Designing a minibinder for a molybdopterin synthase sulfur carrier subunit

How does a small helical protein grip a surface made of strands and flexible loops? On the molybdopterin synthase sulfur carrier subunit from a Clostridiales bacterium, the site mixes greasy and aromatic side chains with basic ones and runs out into a glycine-rich tail. A binder has to cover the nonpolar parts without stranding polar groups away from water.

The target sequence: MVKTGETKVLKVSGPEGGKRLRFLTVTLSLYAGLDRHLSSPARGPLTVEVQQGLRVADVLEDLRVPREEVKVVIVNHRLTGLDHVLADGDRVAVFPTVAGG

The starting binder, 65 residues long: SKKEELKEEEKLEKVLKEYLKQMMKKLKKKKTKRAKKLVKKMKKIMKLTGEEFFDAFFEFMPKLQ

The predicted pose of the binder on its target:
Amino acid sequence: MVKTGETKVLKVSGPEGGKRLRFLTVTLSLYAGLDRHLSSPARGPLTVEVQQGLRVADVLEDLRVPREEVKVVIVNHRLTGLDHVLADGDRVAVFPTVAGG
Amino acid sequence: SKKEELKEEEKLEKVLKEYLKQMMKKLKKKKTKRAKKLVKKMKKIMKLTGEEFFDAFFEFMPKLQ
């Protein structure tokens, strides 16, 4: 269930931007300052509507989070990666590199 | 299966503890009062295992600024 006040509903479509596309809902948490890339920073989980077939990397690209800043990707409490194909209800947590470069 | 989930949990704990070690290393260089407080808290979290570690870790991470 999406929590009021902490949730921003974002919609991410693939390159085709289709009219009859299926969308999934995922929860995205950006940790340790990664949320600074968002146009409207939020400290809580984001609710993201994602075109079916997209990957974590695609969502982060749409949100303008640079791939090179990502160190750890966790989906549903399991270590995974940027190439994970999102499924409905996925809970995604993303952590940046520590070097800060 | 329960065995596979335990392996995944251990793998994740390892990765997150390594991440925390890297953060402590960076923070120790700052030598500020705030950095010392954070490092002290991270050291306590590092001693936890299993669910206690995950609970403490995810409660702590939003407090990093």

The binder's first helix lays Leu12, Val15, Leu16 and Tyr19 across the target, then follows the tail with Gln22, Met23 and Lys26. Its third helix brings Phe57, Phe58, Met61 and Pro62 to the target's Tyr31 and Phe95. Every structure and outcome here is a computer prediction, not a measurement.

1. M23N makes predicted affinity fall steeply. The binder's Met23 rests against Val98 in the target's tail, and with asparagine the model cannot place the binder reliably. In this sequence, a short polar amide seems a poor substitute for that greasy contact.

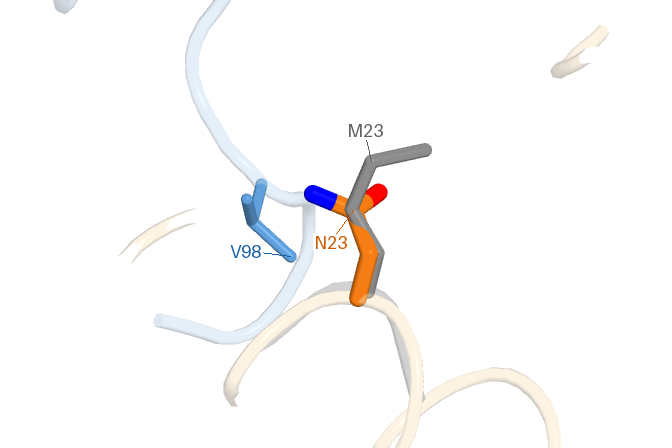
M23N near the target's Val98, with the old side chain in gray, the new one in orange and target residues in blue. These views use one predicted model apiece and draw its polar contacts as dashes; a bond that most other predictions lack is treated as absent in the text.

2. With F58V, the design comes out far behind in the prediction. The binder's Phe58 meets the target's Tyr31 and Phe95, while the valine version has no dependable docking. Valine probably cannot reach those rings, and its branching also suits a helix poorly.

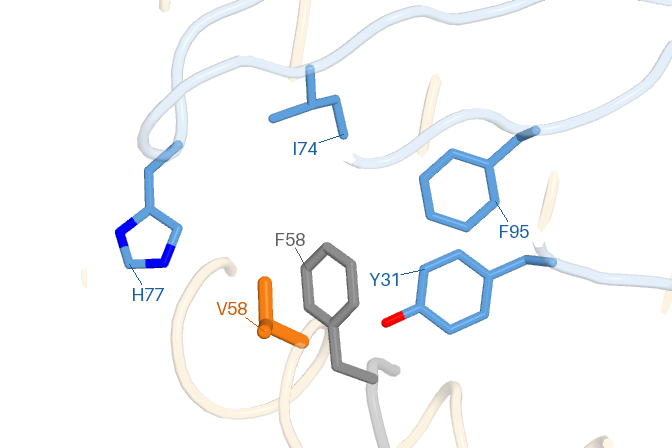
F58V beside the target's Tyr31, Ile74, His77 and Phe95.

3. K26W and F57Y together are computed to be unfavorable. Tryptophan keeps lysine's contact with the target's Val98, and tyrosine keeps phenylalanine's with Phe95. The contacts do not explain the loss, and neither change can be blamed separately.

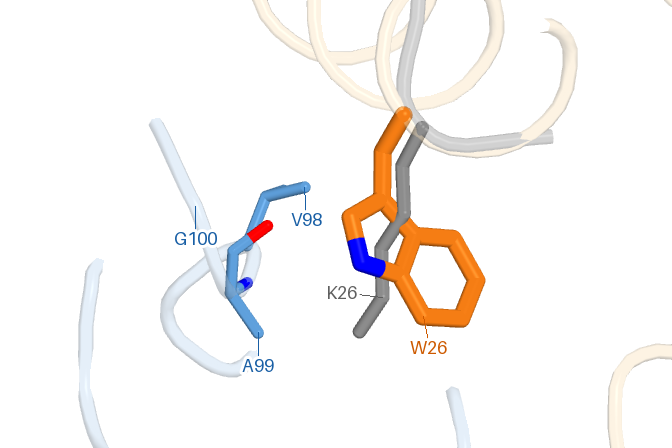
K26W next to the target's Val98, Ala99 and Gly100.

4. Pairing L12F with Q65E puts the design far behind in the prediction, leaving its placement uncertain. The binder's Leu12 nestles among the target's Ile74, His77 and Leu79, whereas Gln65 has no lasting partner in the starting design. A rigid ring may crowd leucine's niche, though the new charge could also matter.

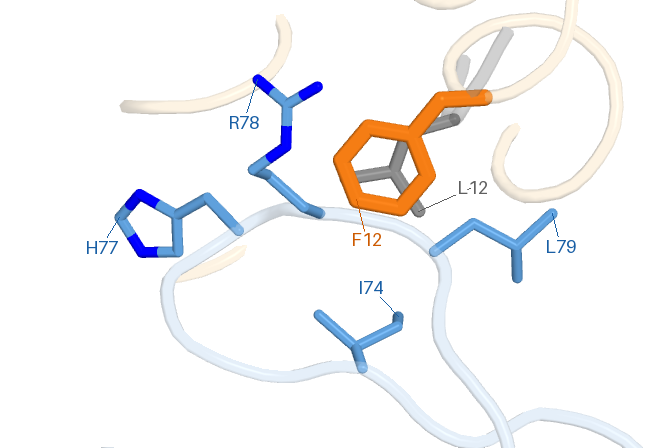
L12F among the target's Ile74, His77, Arg78 and Leu79.

5. Y19V with F58L sends predicted affinity sharply down, and no convincing complex forms. The binder's Tyr19 spans the target's Lys71, Phe95, Pro96 and Val98 and hydrogen-bonds to the Pro96 backbone. Phe58 covers the target's Tyr31 and Phe95. Both rings go at once, so their shares of the loss are unclear.

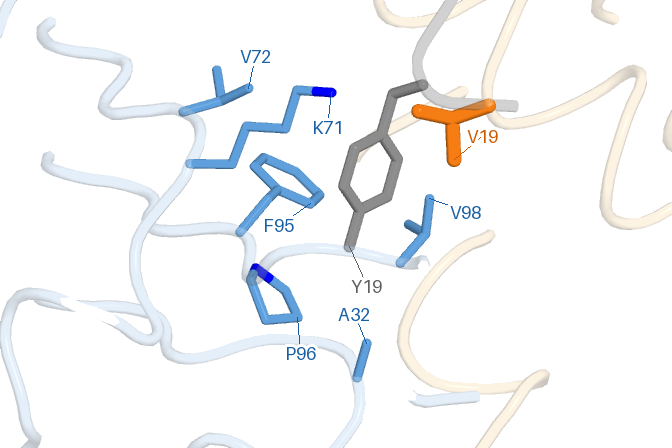
Y19V with the target's Lys71, Phe95, Pro96 and Val98.

6. K11G is computed to be strongly unfavorable. The binder's Lys11 only grazes the target's Leu79, yet glycine leaves the binding position unresolved. Glycine's flexibility may loosen the helix that presents neighboring Leu12.

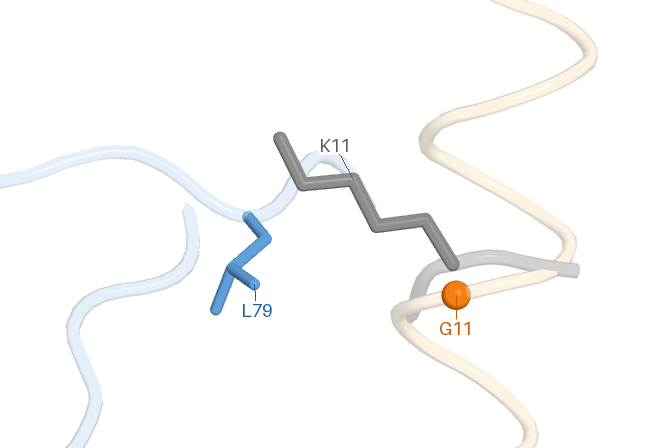
K11G near the target's Leu79.

7. Y19V alone comes out far behind in the prediction, again without a trustworthy docking. This change is therefore enough for a large loss even with the binder's Phe58 intact. Valine has neither tyrosine's broad face nor a hydroxyl to offer the target's Pro96 backbone, and either could matter.

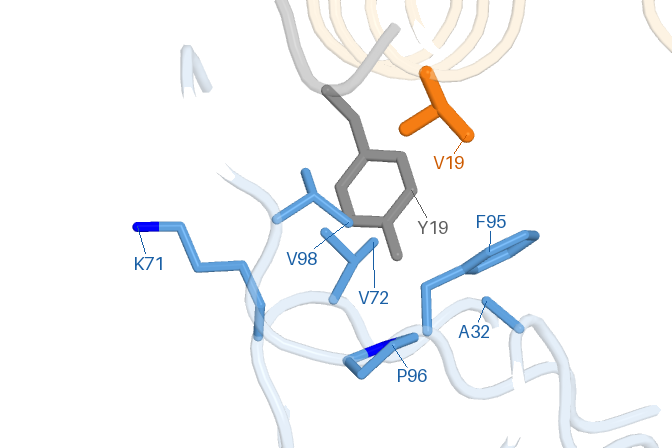
Y19V beside the target's Lys71, Val72, Phe95, Pro96 and Val98.

8. After F57H, predicted affinity falls a long way. The binder's Phe57 leans on the target's Phe95, but with histidine the model finds no settled arrangement. A smaller, more polar ring is likely a poor partner for that hydrocarbon surface.

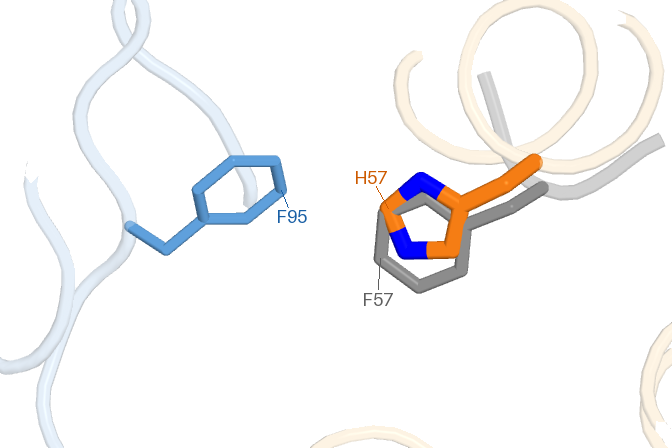
F57H next to the target's Phe95.

9. The combination of L12F and M23Y is computed to be highly unfavorable, and the binder's position becomes doubtful. Rings replace the flexible side chains that met the target's Ile74, His77 and Leu79 on one side and Val98 on the other. Both designs containing L12F fare badly, which casts suspicion on it without isolating it.

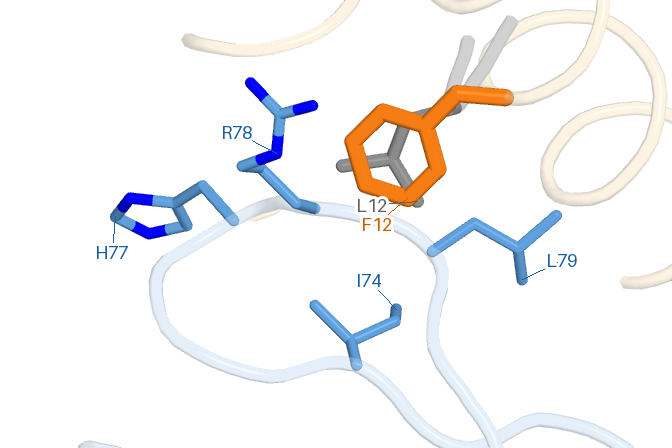
L12F against the target's Ile74, His77, Arg78 and Leu79.

10. E5Q leaves predicted affinity about where it was. Glutamate and glutamine both just brush the target's Arg78, so the negative charge at this edge appears to add little. The starting sequence remains the best design so far.

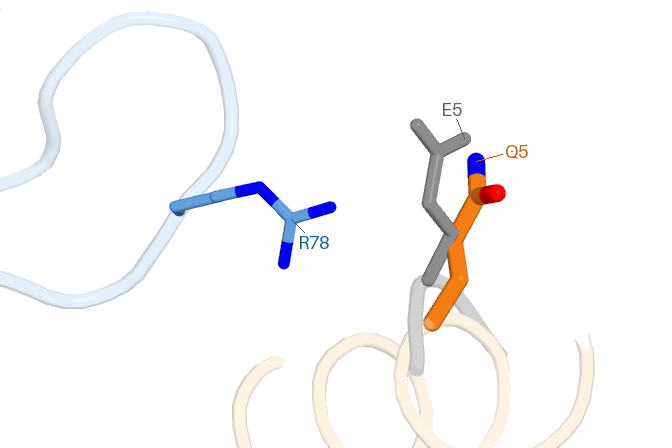
E5Q near the target's Arg78.

11. F58Y comes out ahead in the prediction. Where phenylalanine sat against the target's Tyr31 and Phe95, tyrosine only skims those residues and Ile74, while the binder's Glu9 gains contact with the target's His77. Keeping a ring while adding a hydroxyl may shift the fit slightly, though the contacts give no clear explanation. F58Y is carried forward.

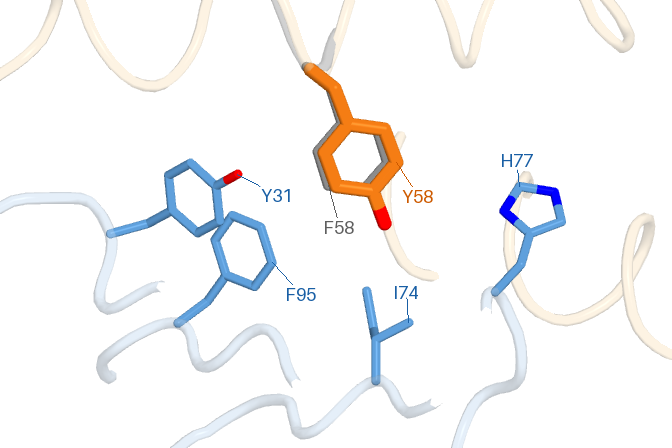
F58Y among the target's Tyr31, Ile74, His77 and Phe95.

12. Predicted affinity rises when K26H and P62A are added. Histidine takes over lysine's contact with the target's Val98, and alanine takes over proline's with Tyr31. Alanine may steady the third helix by restoring a backbone NH, but the partners are unchanged and credit cannot be divided. Both changes join the best design so far.

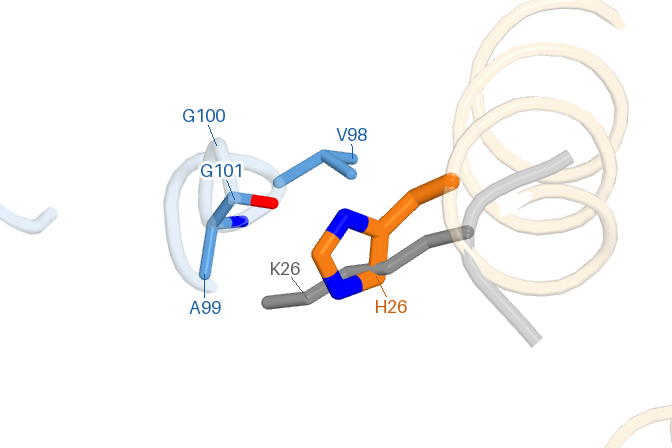
K26H alongside the target's Val98, Ala99, Gly100 and Gly101.

13. M23N, now made on this updated sequence, comes out level in the prediction and is not kept. Asparagine trades methionine's contact with the target's Val98 for contact with Ala99 and a hydrogen bond to its backbone. The binder's Lys30 and Arg34 bond to the backbones of the target's Gly101 and Gly100, respectively. The binder's Tyr58 also settles against Ile74, while Tyr19 loses Val98. These gains may offset the losses, suggesting that the cost of M23N depends on the surrounding sequence.

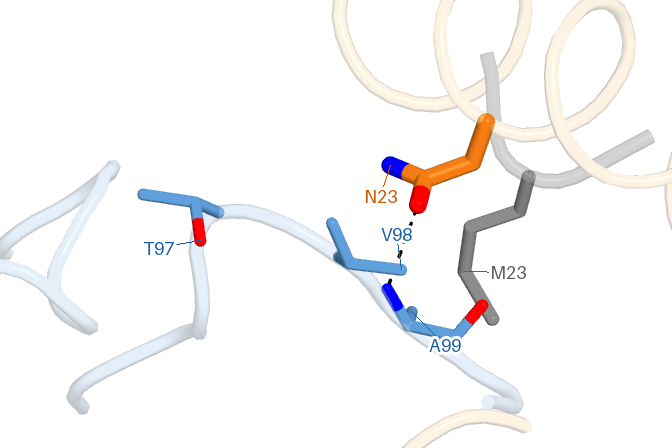
M23N by the target's Thr97, Val98 and Ala99.

14. E8I is computed to be roughly neutral and is not adopted. Isoleucine lies against the target's Arg78, which glutamate only skirted. Perhaps the added nonpolar contact merely balances the loss of an attractive charge.

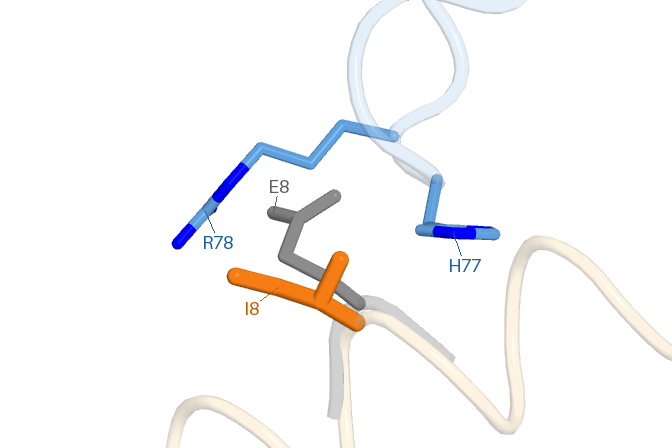
E8I near the target's His77 and Arg78.

15. With L12R, predicted affinity falls. Arginine keeps leucine's contacts with the target's Ile74, His77 and Leu79 and adds a hydrogen bond to the His77 backbone. The binder's Glu8 also bonds to the backbone of Leu79, and Lys11 presses against that residue. Partly burying a charge in this greasy niche probably costs more than the additions repay.

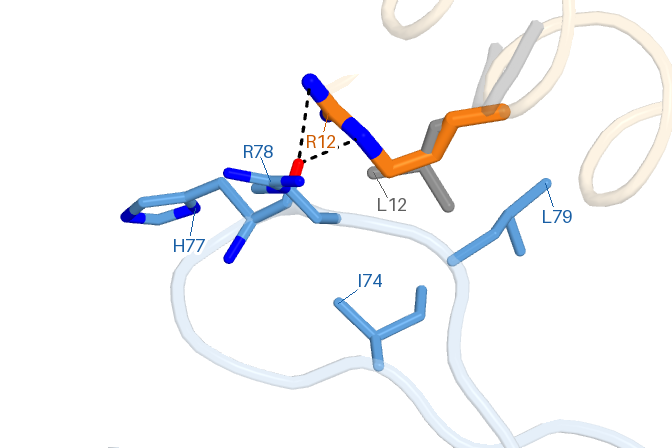
L12R among the target's Ile74, His77, Arg78 and Leu79.

16. Q65N makes little difference to predicted affinity and is left out. In the best design so far, Gln65 forms a backbone-to-backbone hydrogen bond with the target's Gly33, whereas asparagine only lightly meets Ala32 and Gly33. That bond at the binder's tip seems dispensable.

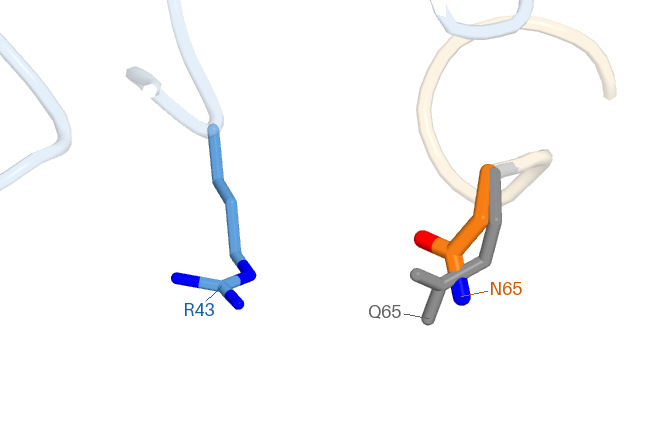
Q65N with the target's Arg43.

17. L27Y comes out about even in the prediction and is not retained. Neither leucine nor tyrosine makes lasting contact with the target, so the ring has no evident way to help the interface.

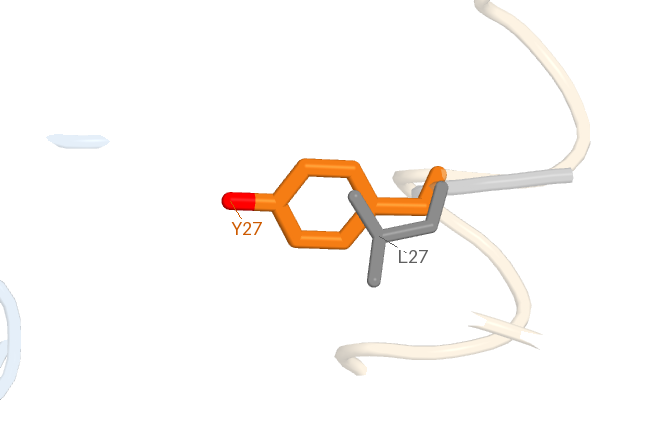
L27Y, with no target residue close enough to be drawn.

The best design overall is design 12, carrying K26H, F58Y and P62A. It comes out far ahead of the start in the prediction, and its interface is modelled with confidence.

Its sequence: SKKEELKEEEKLEKVLKEYLKQMMKHLKKKKTKRAKKLVKKMKKIMKLTGEEFFDAFYEFMAKLQ

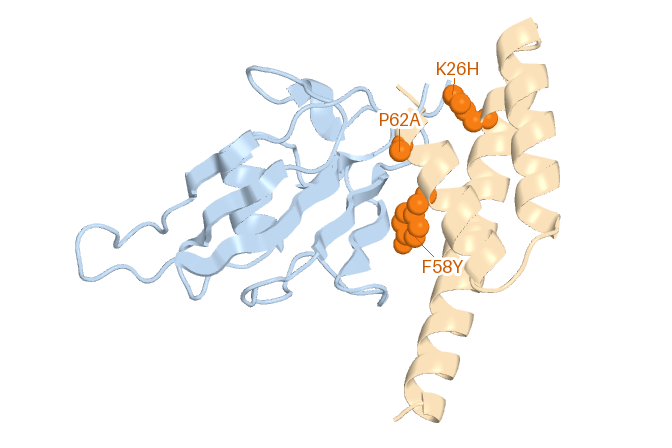
The final complex, with the target in pale blue, the binder in pale orange and side chains that differ from the start as orange spheres.

What does this target want from a binder? The predictions favor a mostly nonpolar core with aromatic residues around the target's Phe95. On the first helix, that means tyrosine at binder position 19, reaching the Pro96 backbone, and leucine at 12 among Ile74, His77 and Leu79, flanked by Val15 and Leu16. On the third helix, they favor phenylalanine at 57 and tyrosine at 58, with Met61 bridging the target's Tyr31 and Phe95. His26 by the target's Val98 and Ala62 by its Tyr31 are favored as a pair.

Methionine is the safer choice at binder position 23, since asparagine holds level only in the updated sequence, where it engages the backbone of the target's tail. Positions 5, 8 and 27 tolerate the changes tried, and 65 accepts asparagine. The predictions argue against valine at 19 or 58, histidine at 57, glycine at 11 and arginine at 12, and more tentatively against phenylalanine at 12. Extra hydrogen bonds alone do not guarantee higher predicted affinity, especially when they bring charge into a nonpolar niche.